Substitutions in a minibinder against a Gp6-like head-tail connector protein

The target is a Gp6-like head-tail connector protein from Bacilli, or possibly one domain of it: MAFEINIIDRVRTRIPEIGSDLIYELETTALDRIKLRLGLTEFPIELNSIAVEVICAMYNRSFREGVKTEGVDTFSITFVDDILKEYETEFSRYLAIKEKQANTNRGVLRFL

The starting design is a 66-residue minibinder: HNEEEGLSPSGRRTVRALRSAAGNPPLLGILISAYLQNPERYSPRVRKVAEKYRKKLKAMIKAAAQ

The site is mostly helical. Binder helix 1 lies against the target's acidic Asp21 and Glu25, helix 2 covers a largely hydrophobic surface including Leu22, Leu26, Met58, Tyr59 and Phe79, and helix 3 reaches target Val67 and Val72. None of these binders has been made or assayed, so structures and binding effects alike are predictions. Each variant is compared with its parent, the best design so far, and substitutions are always in the binder.

1. Arg54 to Lys is expected to leave binding about the same. The helix 3 arginine only grazes target Asp73, and the lysine makes no lasting contact here, so there seems little to gain or lose. The parent stays.

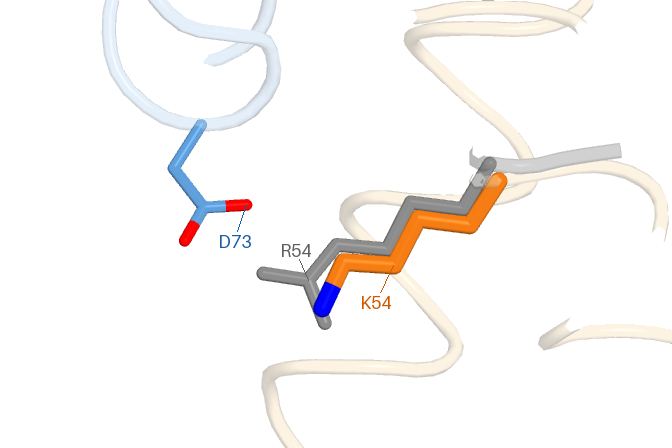
Arg54 to Lys beside target Asp73, with the old side chain gray, the new one orange and the target blue. Throughout, dashed lines are the polar contacts of just the one model drawn; the text counts only contacts that most of the models share.

2. Leu31 to Trp is expected to give a much weaker binder and is dropped. The helix 2 leucine rests against target Leu22 and Glu25, whereas the variant cannot be placed reliably on the target. The indole is probably too bulky for this spot.

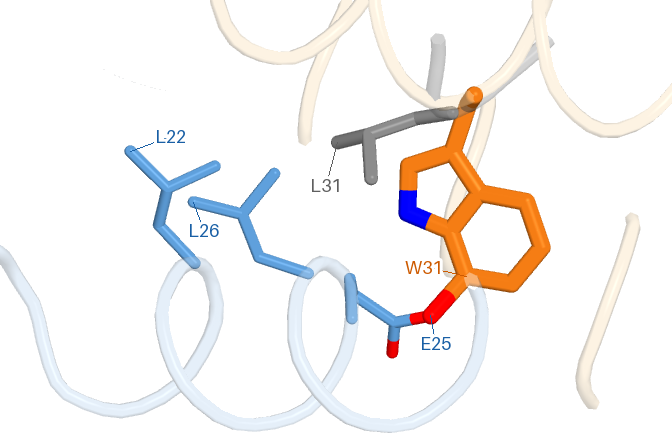
Leu31 to Trp, with target Leu22, Glu25 and Leu26.

3. With Arg16 to Tyr, Ile30 to Leu and Arg54 to Ala, the predicted result is a far weaker binder. In the parent, which is retained, Arg16 lies against target Asp21, Ile30 against Thr29, Met58, Phe79 and Val80, and Arg54 near Asp73. The variant has no well-defined binding mode. Lost positive charge near acidic residues or altered branching at position 30 could be responsible.

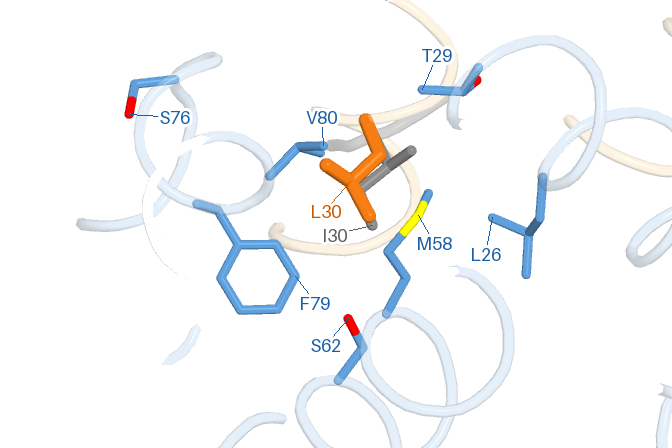
Ile30 to Leu among target residues including Thr29, Met58, Phe79 and Val80.

4. Asn24 to His, Leu27 to Ala and Gln37 to Met together are expected to make a much weaker binder, and none is kept. Loop residue Asn24 hydrogen-bonds to target Ser62, Leu27 on helix 2 nestles among target Leu22, Leu26, Tyr59 and Ser62, and Gln37 skims target Arg33. The variant's placement is uncertain. Truncating the leucine plausibly leaves a cavity, though its effect is not isolated.

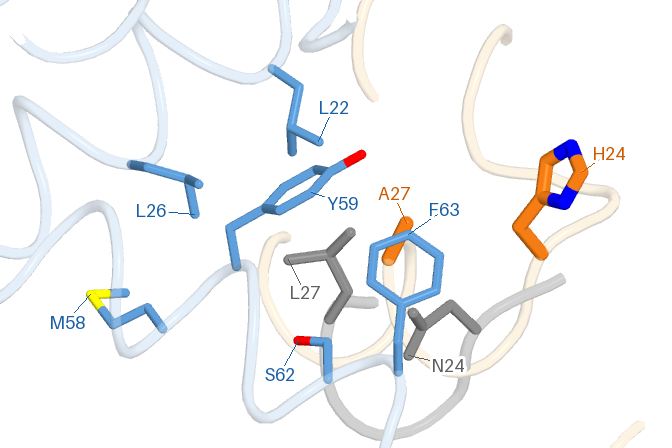
Leu27 to Ala and Asn24 to His near target Leu22, Leu26, Tyr59 and Ser62.

5. The variant combining Asn24 to Ile and Ile61 to Ser is expected to be a far weaker binder, so the parent stands. Isoleucine cannot reproduce the side-chain hydrogen bond to target Ser62, and serine offers little to replace Ile61's hydrophobic contact from helix 3 with target Val67 and Val72. Either loss might explain why no convincing complex emerges.

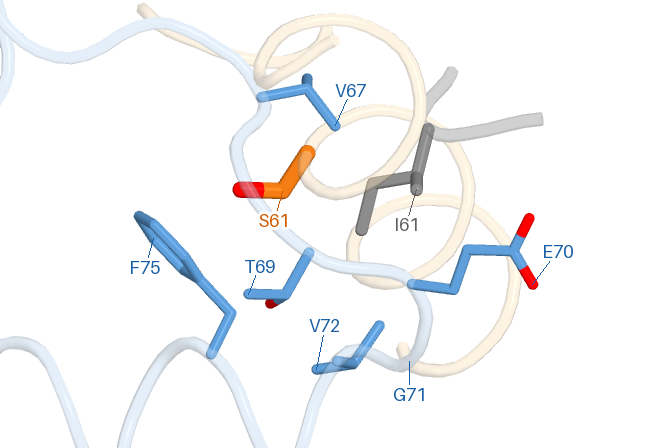
Ile61 to Ser, superimposed on the parent's pose, near target Val67, Val72 and Phe75.

6. Leu27 to Lys is expected to yield a much weaker binder and is set aside. The leucine's packing against target Leu22, Leu26, Tyr59 and Ser62 gives way to an uncertain arrangement. Burying a charge among mostly hydrophobic neighbours is the likely cost.

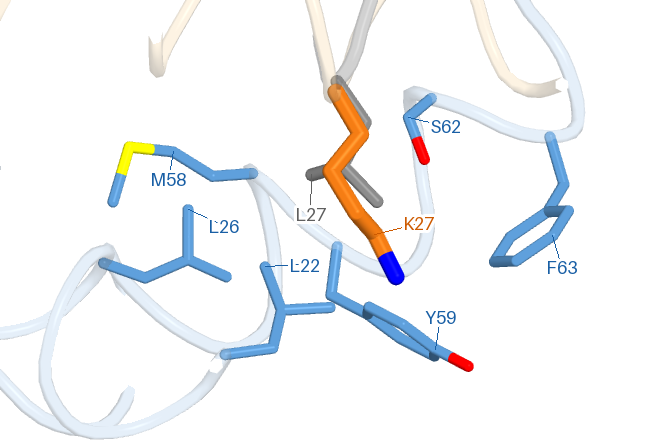
Leu27 to Lys, overlaid on the parent's pose, with target Leu22, Leu26, Tyr59 and Ser62.

7. For Ala17 to Lys, Asn24 to Phe and Lys58 to Ser, the expectation is a far weaker binder, and the parent remains. Ala17 on helix 1 sits against target Asp21 and Glu25, Asn24 bonds to target Ser62, and Lys58 brushes target Val72. The variant's contacts cannot be read with confidence. Crowding at position 17 or the missing hydrogen bond could contribute.

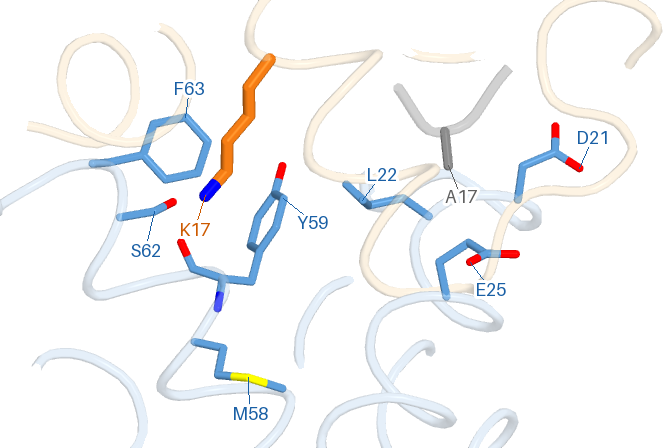
Ala17 to Lys, laid onto the parent's pose, with target residues including Asp21, Leu22 and Glu25.

8. Ser33 to Asp is expected to be neither a stronger nor a weaker binder and is not adopted. The helix 2 serine lightly touches target Ser76 and Ile77, and the aspartate just reaches Arg33 and Ile77. No salt bridge appears, and the position seems peripheral.

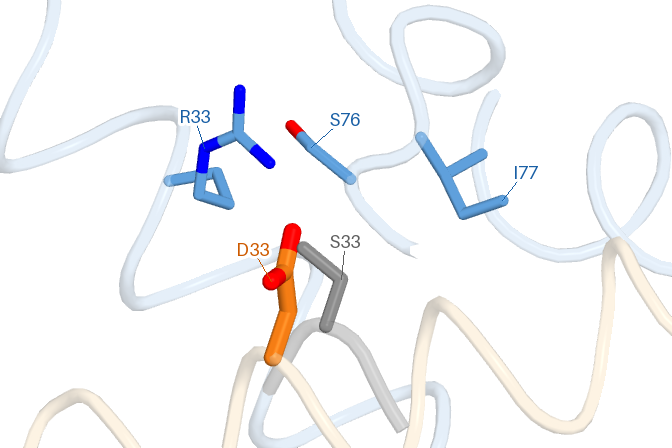
Ser33 to Asp beside target Arg33, Ser76 and Ile77.

9. Changing Leu31 to Tyr gives what is expected to be a much weaker binder. The leucine fits against target Leu22 and Glu25, but tyrosine leaves no dependable model of the complex. As with tryptophan, an aromatic ring appears too large, and leucine stays.

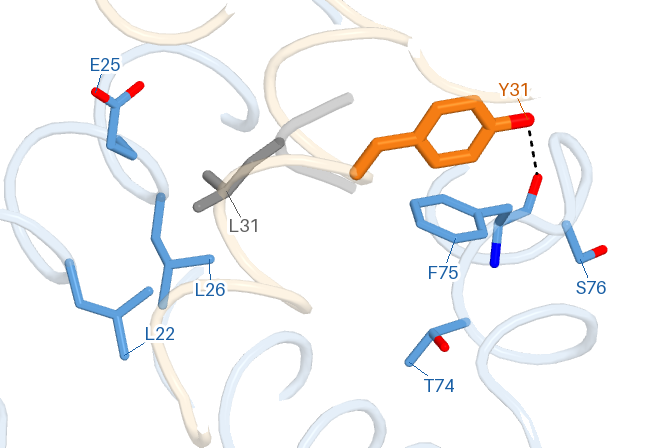
Leu31 to Tyr, with target residues including Leu22, Glu25 and Leu26.

10. Asn2 to Asp, Ala21 to Val and Arg54 to Lys are together expected to make a stronger binder. Position 2 has no persistent contact either way, and position 54 loses its glancing contact with target Asp73. Val21 on helix 1 reaches target Leu22, which alanine did not, while binder Pro26 gains target Phe79 and Ile30 gains target Leu26. The valine's added hydrophobic surface is a plausible cause, though untested alone. All three substitutions pass into the new parent.

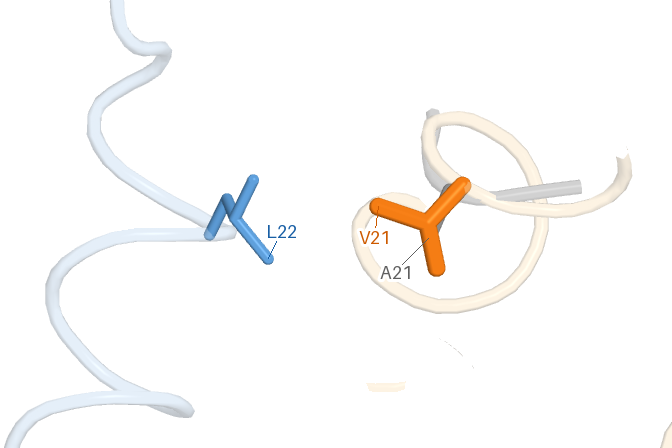
Ala21 to Val beside target Leu22.

11. With Pro26 to Gln and Gln37 to Ala, both on helix 2, a stronger binder is expected, and both are carried forward. Gln26 lies against target Ser62, Phe75 and Phe79 as proline did, and neither residue at position 37 holds a contact. Binder Ile30 loses target Leu26, so the contacts do not explain the gain.

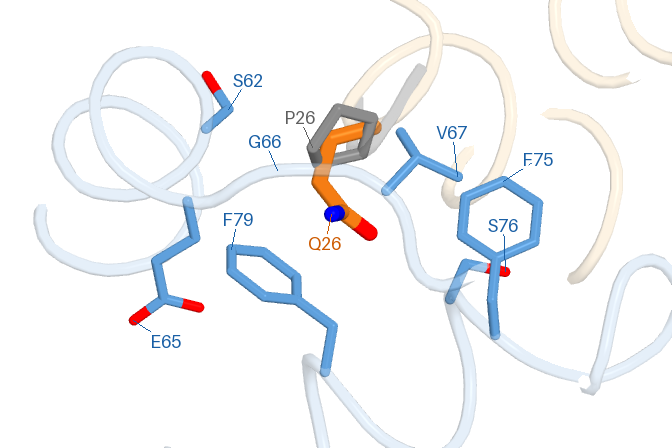
Pro26 to Gln near target Ser62, Phe75 and Phe79.

12. Leu31 to Gly is expected to produce a far weaker binder and is discarded. No side chain remains to meet target Leu22 and Glu25, and the binder finds no clear orientation. Glycine may also loosen the helix. Alongside the aromatic variants, this suggests a need for a medium-sized side chain.

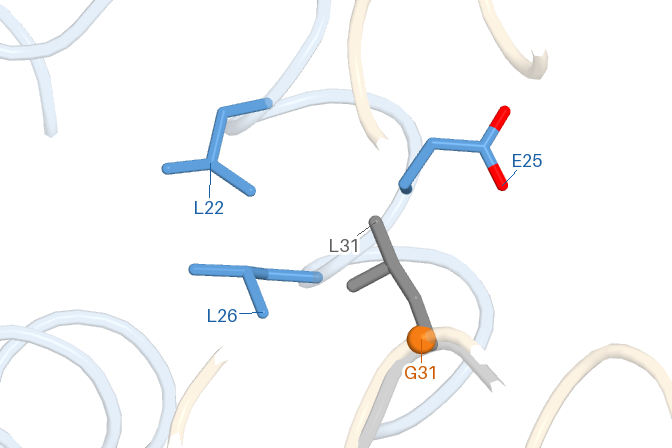
Leu31 to Gly, superimposed on the parent's pose, with target Leu22, Glu25 and Leu26.

13. Thr14 to Asn is expected to be a stronger binder and becomes the parent. This helix 1 position keeps its hydrogen bond to target Glu25 but no longer packs against it. Elsewhere, binder Arg16 gains a salt bridge to target Asp21, and binder Tyr35 and Arg41 settle against target Glu25 and Thr28, respectively. Removing threonine's branch next to the backbone may let the binder seat better.

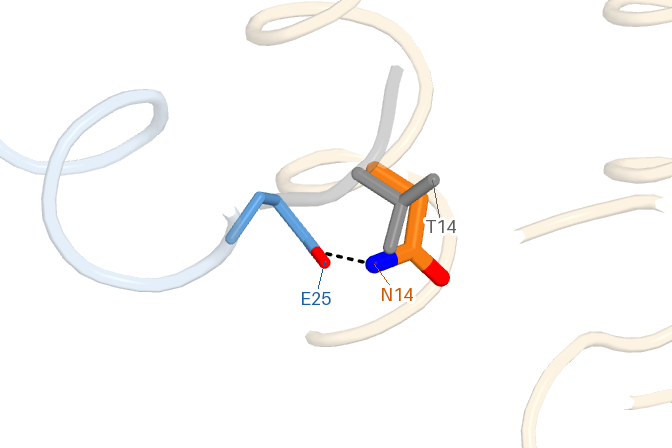
Thr14 to Asn beside target Glu25.

14. From Gly23 to Asp, a much weaker binder is expected, so glycine is kept. Neither residue at this loop position steadily touches the target, yet the newly gained contacts of binder Arg16, Tyr35 and Arg41 disappear. The effect looks indirect: the loop may need a backbone conformation that glycine adopts more easily.

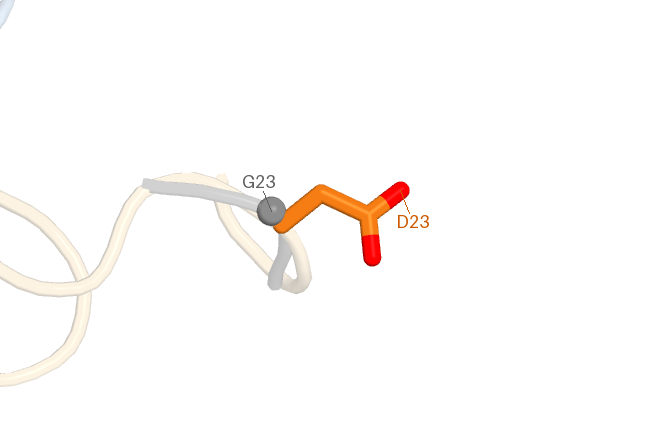
Gly23 to Asp, with no target residue close enough to draw.

15. Ile30 to His is expected to make a far weaker binder and is not retained. In this parent the isoleucine contacts target Thr29, Phe79 and Val80, while the variant has no trustworthy placement. A flat, polar imidazole probably suits this hydrophobic patch poorly.

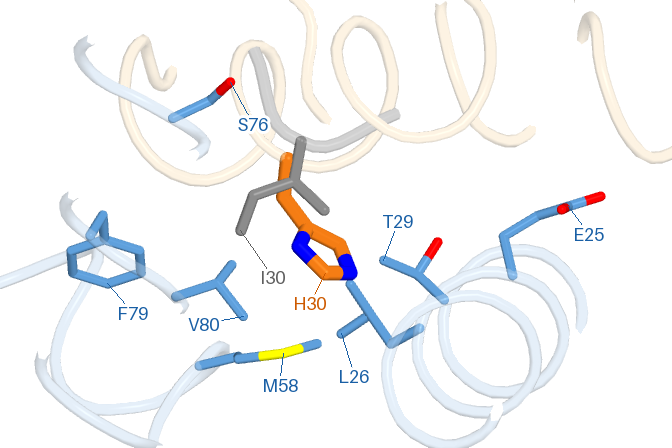
Ile30 to His, overlaid on the parent's pose, near target Thr29, Phe79 and Val80.

16. After Asn14 to Ser, the design is expected to be a stronger binder and takes over as parent. Both side chains hydrogen-bond to target Glu25, so the contacts leave the gain unexplained. A smaller donor may simply fit more comfortably than asparagine or threonine.

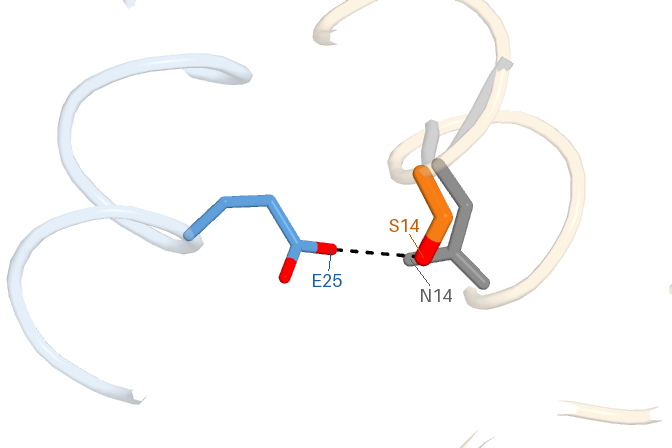
Asn14 to Ser beside target Glu25.

17. Arg13 to Leu is expected to give a much weaker binder, leaving the parent in place. The arginine lies along target Asp21 and Tyr24, whereas leucine packs against Glu25, which now hydrogen-bonds to the binder backbone at positions 12 and 13. Binder Ser14 switches from Glu25 to Asp21, Arg16 and Ala17 lose their packing against Asp21 and Glu25, respectively, and Gln26 bonds to the backbone of target Gly66. Helix 1 seems to slip without this long, positive side chain.

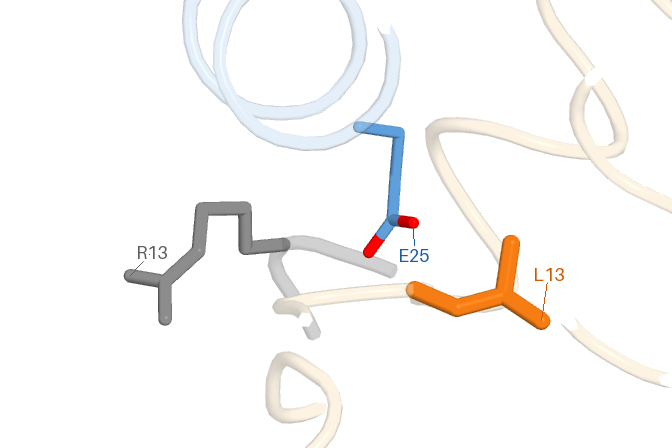
Arg13 to Leu beside target Glu25, with the parent laid onto the variant's pose.

18. Combining Gln26 to Ile, Ile30 to Pro and Lys54 to Tyr is expected to yield a far weaker binder, and none is adopted. Position 26 keeps target Ser62, Phe75 and Phe79 and adds Glu65. Position 30 keeps target Val80 but trades Met58 and Phe79 for Ser76. In this parent Lys54 contacts target Val72 and forms a salt bridge with Asp73, which tyrosine only grazes, and binder Arg16 also loses its bridge to target Asp21. Poorer hydrophobic packing, lost charge pairs and a proline within helix 2 could all contribute.

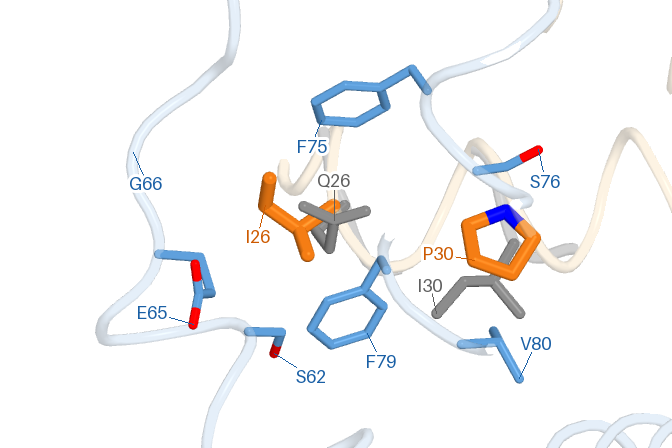
Gln26 to Ile and Ile30 to Pro near target Ser62, Glu65, Phe75, Ser76, Phe79 and Val80.

The best design is variant 16, expected to be a much stronger binder than the start. It carries Asn2 to Asp, Thr14 to Ser, Ala21 to Val, Pro26 to Gln, Gln37 to Ala and Arg54 to Lys.

Its sequence is: HDEEEGLSPSGRRSVRALRSVAGNPQLLGILISAYLANPERYSPRVRKVAEKYKKKLKAMIKAAAQ

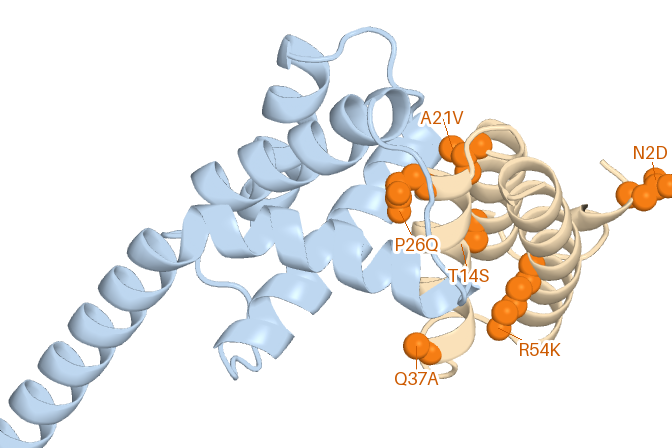
The final complex, with the target pale blue, the binder pale orange and side chains that differ from the start as orange spheres.

For this target, the predictions favor an aliphatic core on binder helix 2: Leu27 against target Leu26 and Tyr59, Ile30 against Met58, Phe79 and Val80, and Leu31 against Glu25. On helix 1 they favor arginine at 13 beside target Asp21 and Tyr24, and a small hydrogen-bond donor at 14 for target Glu25. The evidence is less direct for the binder's Val21 on target Leu22, Asn24 on Ser62, Ile61 on Val67 and Arg16 on Asp21, since these positions change only in combination. The substitutions to avoid are lysine at 27, histidine at 30, aromatics or glycine at 31, leucine at 13, and aspartate in place of Gly23, even though that loop residue makes no lasting contact with the target.